A phenylalanine on a target helix lies at the heart of this site, touched by both helices of an 80-residue minibinder. The target is the plastocyanin-like domain of human coagulation factor V.

Target sequence: QLRQFYVAAQGISWSYRPEPTNSSLNLSVTSFKKIVYREYEPYFKKEKPQSTISGLLGPTLYAEVGDIIKVHFKNKADKPLSIHPQGIRYSKLSEGASYLDHTFPAEKMDDAVAPGREYTYEWSISEDSGPTHDDPPCLTHIYYSHENLIEDFNSGLIGPLLIC

Starting binder: SEESRLFTIDQANGIGKMYVKFSEQMDKDKAEVEEEADKIDSEDEREDFLEEARKYFVNQIDKFFDDLEKHEKDFWKEFQ

In silico complex, binder last:
């Protein structure tokens, strides 16, 4: 089956703690600029309500073995970003912004989606990615940005990819 | 199935909680690394310190992936 998702990367102001009641005025309120994944209605018409409690984790993307997933990605942030699934097989057409990278110049081009730009990833879900006899009914993989692994991962650019 | 849907909702919520704890610790560690780097006068020594810090952060990300895998196995055992 073909499944389609509309996902944007966007900045938010994040705080790990609500403002404390015994505040030493401004010293206990710390906010962080985070860049997170958020899901939208088709064609990015409207941001969908978040499905998780955390507030940082990206939308849950769902697929079944044998499905093709199209992830329409819009980079609303201020730096190059990507969506890469861990632990699933995907075609070279889905390796970021590049189609095929047989040389080092093409390899340099194929992961980043520039600020303000869009790209559609296409992932083919093989049986190797799905649950087996003793597994849960769905296996949890993740997707994340790795253009600058430490900065991106720590910023909030991570979400669950469930393969049933 | 309704069982699969409930499992996926609970799993995603668990991962979200794990990630928030991880992210908070990484932000604390990043602030400490920045503070210590500012105390190093030698550019070469600072770069060496920052390279060791990068290795630490990569290792923490690898450990988070390991924790996710363990979480899924433990959660499934309890869910049944």
């Amino acid at each position: 089956q073909l499944r389609q998702f509309y996902v944007a990367a966007q900045g938010i102001s994040w705080s790990y703690r609500p403002e404390p009641t015994n505040s030493s005025l401004n010293l206990s309120v710390t906010s962080f600029k985070k860049i997170v994944y958020r899901e939208y209605e088709p064609y990015f018409k409207k941001e969908k309500p978040q499905s998780t409690i955390s507030g940082l984790l990206g939308p849950t993307l769902y697929a079944e073995v044998g499905d093709i997933i199209k992830v329409h990605f819009k980079n609303k942030a201020d730096k190059p970003l990507s969506i890469h699934p861990q632990g699933i097989r995907y075609s070279k057409l889905s390796e970021g912004a590049s189609y095929l990278d047989h040389t080092f110049p093409a390899e340099k081009m194929d992961d980043a989606v520039a600020p303000g730009r869009e790209y559609t990833y296409e992932w083919s879900i093989s049986e190797d990615s799905g649950p087996t006899h003793d597994d849960p009914p769905c296996l949890t993989h993740i997707y994340y940005s790795h253009e600058n692994l430490i900065e991106d991962f720590n910023s909030g650019l991570i979400g669950p990819l469930l393969i049933c | 199935s309704e069982e699969s849907r409930l499992f996926t909702i609970d799993q995603a919520n668990g991962i979200g909680k794990m990630y928030v704890k991880f992210s908070e610790q990484m932000d604390k560690d990043k602030a400490e690394v920045e503070e210590e780097a500012d105390k190093i006068d030698s550019e070469d020594e600072r770069e060496d310190f920052l390279e060791e810090a990068r290795k630490y952060f990569v290792n923490q990300i690898d450990k988070f992936f390991d924790d996710l895998e363990k979480h899924e196995k433990d959660f499934w055992k309890e869910f049944q």

Every structure and effect described here comes from a computed prediction of the interface, not from measurement. Each variant is made from, and compared with, the incumbent, the best design so far. Swaps are always in the binder.

## Variant 1

Problem: What do I9->E and Q11->N do on helix 1?

Solution: The calculation is indifferent, so the start remains the incumbent. N11 gains a hydrogen bond to target T140, while position 9 has no lasting contact either way. Shifts in packing elsewhere may offset the new bond.

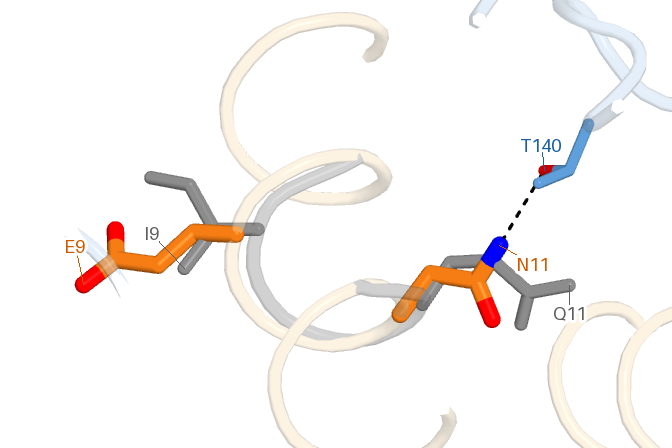
Q11->N and I9->E with target T140; old side chains are gray, new ones orange and target residues blue. Only one of the repeated predictions is pictured each time, with dashes for its possible hydrogen bonds; the text counts only contacts that most of the models share.

## Variant 2

Problem: Does reversing a charge on helix 2 with R54->E matter?

Solution: Little change is expected, and the incumbent stays. Both side chains rest against target I150, suggesting a contact that depends little on charge.

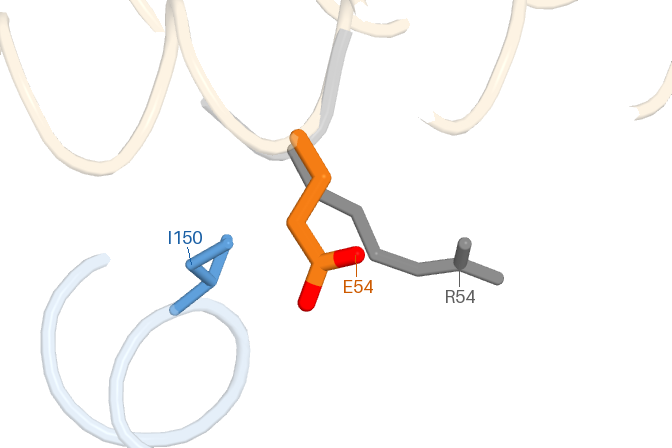
R54->E beside target I150.

## Variant 3

Problem: How do two aromatic swaps, D27->F and R54->W, fare?

Solution: They are strongly disfavored by the calculation and are dropped. In the incumbent, D27 on helix 1 forms a salt bridge with target K34 and hydrogen bonds to target Y16 and N154. Phenylalanine can make none of these. The variant cannot be placed reliably, however, and the two swaps are not separated here.

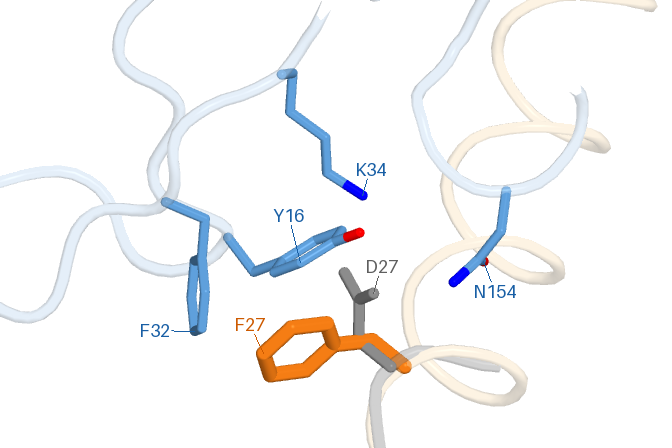
D27->F with target Y16, F32, K34 and N154.

## Variant 4

Problem: What follows from shortening a helix 2 side chain with L68->A?

Solution: The swap is expected to help, and it joins the incumbent. Leucine and alanine both only graze target I142, so the contacts do not explain the gain.

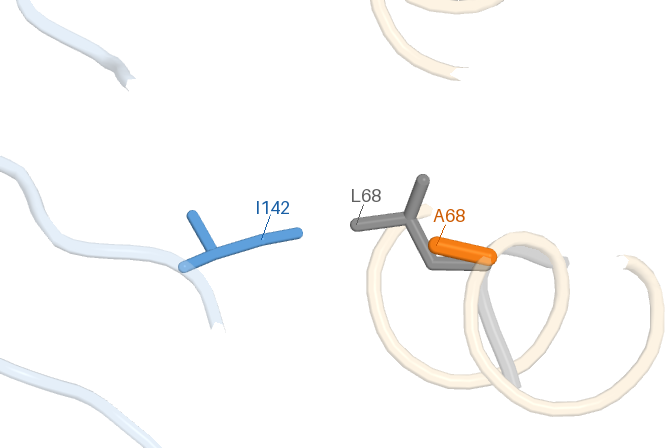
L68->A near target I142.

## Variant 5

Problem: What about F64->Y with E72->N, both on helix 2?

Solution: No real difference is predicted, and neither is kept. Y64 covers target I142, F153 and I158 as the phenylalanine does. N72 preserves the glutamate's hydrogen bonding to target T140 and also reaches the backbone of target C138. Each seems able to do its predecessor's job.

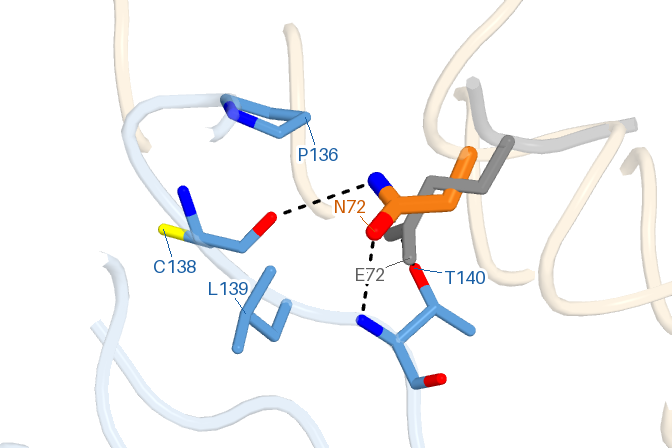
E72->N with target P136, C138, L139 and T140.

## Variant 6

Problem: How does the interface respond to I61->T on helix 2?

Solution: This is expected to hurt badly, so I61 stays. Isoleucine lies against target L149 and F153, whereas threonine reaches only F153. A smaller, more polar side chain probably suits this hydrophobic patch poorly.

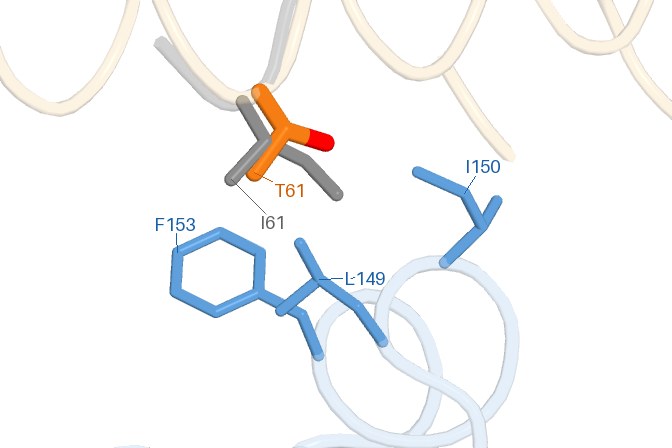
I61->T with target L149, I150 and F153.

## Variant 7

Problem: What is the combined effect of Y19->M, R54->V and E72->N?

Solution: The calculation heavily disfavors the set, and the incumbent stands. On helix 1, Y19 nestles among target L56, F153, G156 and I158 and hydrogen-bonds to the backbone there; methionine retains only I158. V54 still meets target I150, while N72 holds only the backbone of target T140. Losing the ring's packing is a plausible cause, though no swap is isolated.

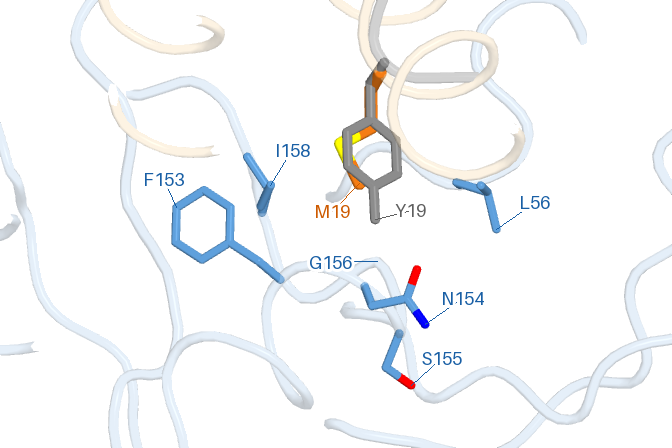
Y19->M with target L56, F153, G156 and I158.

## Variant 8

Problem: How does helix 1 take I15->Y, S23->Q and D27->V?

Solution: Together they are expected to hurt severely, and all are discarded. In the incumbent, I15 touches target L57 and T140, while S23 and D27 make polar contacts with target Y16 and K34. Disrupting that network could be responsible, but the variant's modelled position is too uncertain to show new contacts.

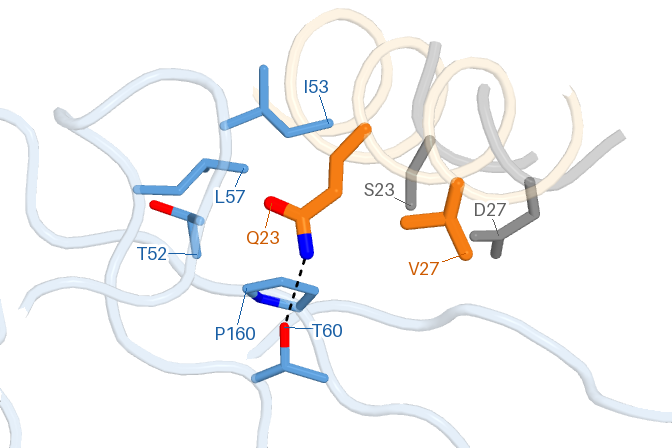
S23->Q and D27->V, with the old binder laid onto the new pose and target T52, I53, L57, T60 and P160 drawn.

## Variant 9

Problem: What happens with G16->N, D27->I and E72->H?

Solution: This trio is sharply disfavored and is not kept. I27 still leans on target Y16 and F32, but the hydrogen bond to Y16 and the salt bridge to target K34 disappear. H72 gives up hydrogen bonding to target T140. These losses may outweigh the new bonds from N16 to target S54 and L57, although replacing glycine could carry its own cost.

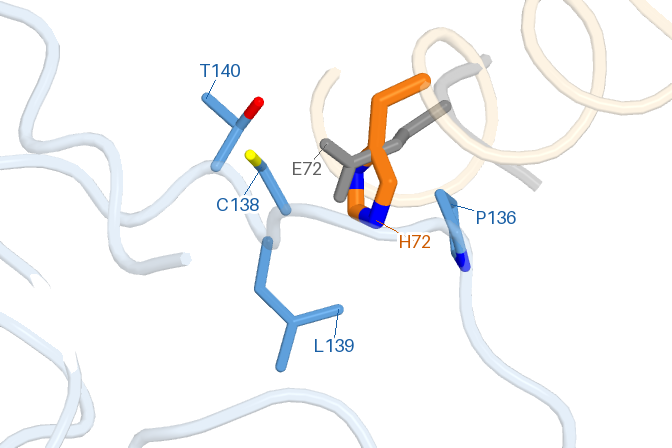
E72->H with target P136, C138, L139 and T140.

## Variant 10

Problem: Where do T8->I, D10->Q and Y19->F leave the design?

Solution: It is computed to be about level with the incumbent, which stays. F19 keeps the tyrosine's packing without its hydrogen bonds to the target backbone, suggesting that the ring matters more than the hydroxyl. I8 adds a contact with target Y62, and position 10 has no steady partner.

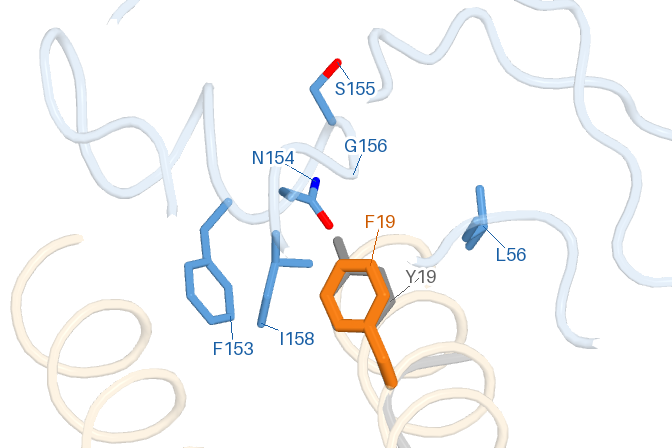
Y19->F with target L56, F153, G156 and I158.

## Variant 11

Problem: What does D27->F do alone?

Solution: It is expected to hurt greatly, so D27 remains. Again no trustworthy placement emerges, and this swap would suffice to explain variant 3. Every variant replacing D27 fares poorly, consistent with a need for a small, acidic partner for target Y16 and K34.

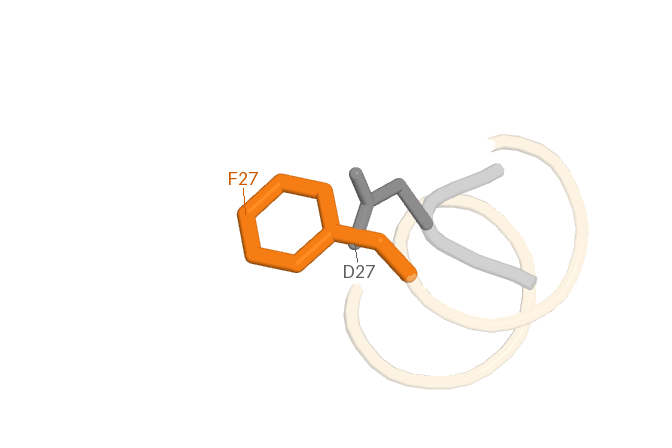
D27->F, with the old binder laid onto the new pose.

## Variant 12

Problem: How do T8->S, V20->L and W76->Y compare with the incumbent?

Solution: The calculation has no clear preference, and none is adopted. S8 keeps target L162 but loses C138, and L20 keeps target W14, S54 and L56 but loses Y16. On helix 2, Y76 covers target D135, P136 and P137 just as tryptophan does. Enough packing apparently survives.

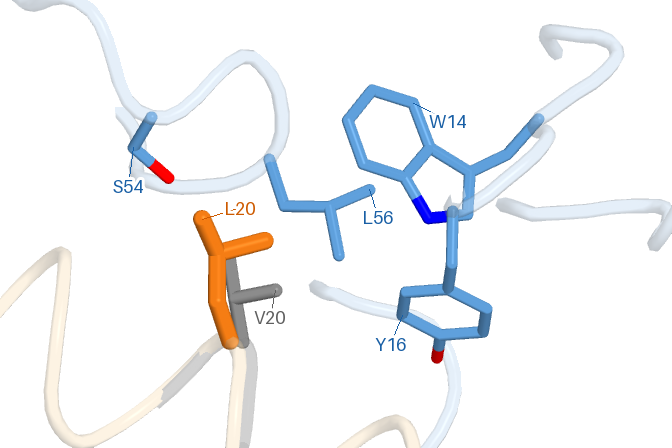
V20->L with target W14, Y16, S54 and L56.

## Variant 13

Problem: What comes of S4->D and A12->I, early in helix 1?

Solution: The pair is favored by the calculation and carried forward. Alanine only brushes the target, whereas I12 settles against target T60 and P160. Position 4 touches target P137 before and after. Better filling by isoleucine is the likelier explanation, but neither swap is tested alone.

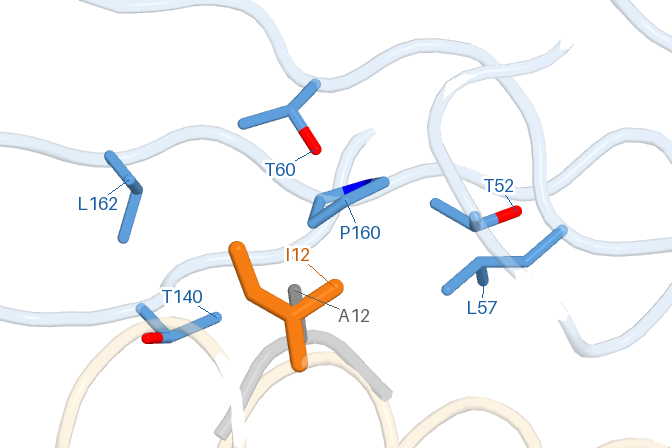
A12->I with target T52, L57, T60, T140, P160 and L162.

## Variant 14

Problem: What do Q11->N, N13->A and R54->E do together?

Solution: They are expected to help slightly, and all enter the incumbent. N11 turns a glancing contact with target T140 into a hydrogen bond, while A13 and E54 maintain contact with target I53 and I150, respectively. Variants 1 and 2 carry Q11->N and R54->E without benefit, so the source of this small gain is unclear.

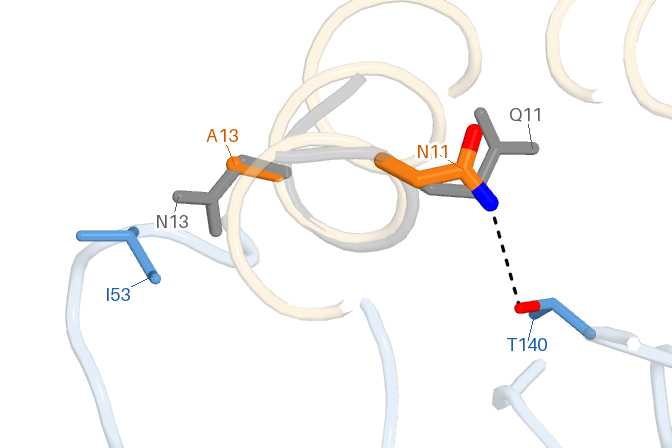
N13->A and Q11->N with target I53 and T140.

## Variant 15

Problem: What results from pairing Y19->F with F75->L?

Solution: The expected effect is neutral, leaving the incumbent in place. F19 again preserves the ring's packing while giving up hydrogen bonds to the target backbone. Position 75, on helix 2, makes no persistent contact with either side chain.

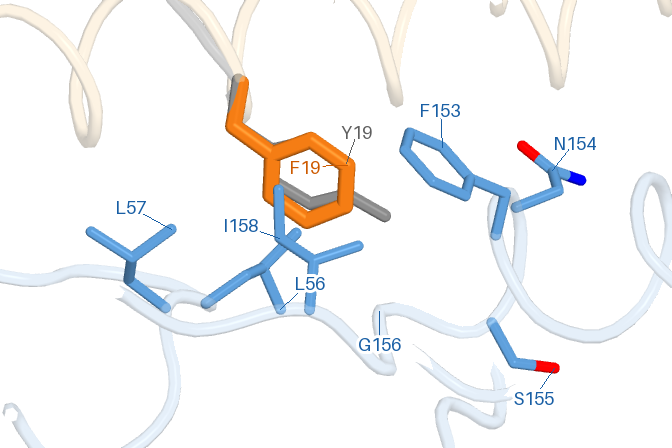
Y19->F with target L56, L57, F153, N154, G156 and I158.

## What the target wants

The best design is variant 14, which carries S4->D, Q11->N, A12->I, N13->A, R54->E and L68->A. The calculation strongly favors it over the start and models its interface with confidence.

Final binder: SEEDRLFTIDNIAGIGKMYVKFSEQMDKDKAEVEEEADKIDSEDEREDFLEEAEKYFVNQIDKFFDDAEKHEKDFWKEFQ

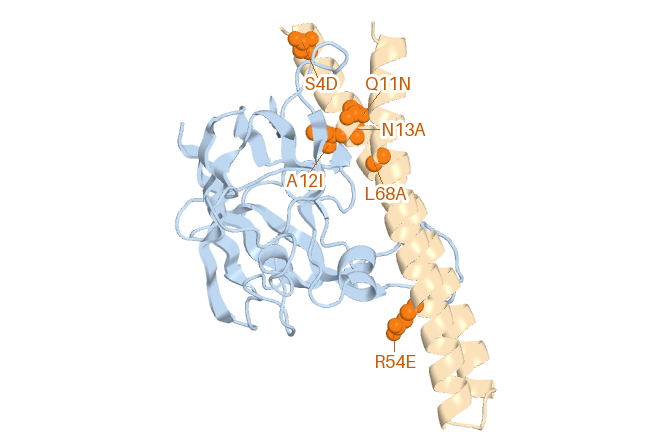
The whole final complex, with the target pale blue, the binder pale orange and side chains that differ from the start as orange spheres.

The predictions favor a hydrophobic center around target F153, with an aromatic ring at binder position 19, either tyrosine or phenylalanine, and isoleucine at 61. Binder F22, F64 and F65 complete that cluster. Beside it, they favor D27, which together with binder S23 makes polar contacts with target Y16 and K34.

Further along the binder, glutamate or asparagine at 72 can hydrogen-bond to target T140. Alanine is preferred to leucine at 68, and isoleucine at 12 is favored in company with D4. Positions 8, 20, 54 and 76 appear to tolerate some variation.

The clearest things to avoid are phenylalanine at 27 and threonine at 61, each disfavored alone. Other hydrophobic residues at 27 and loss of the ring at 19 also look costly, though that evidence comes from combined swaps.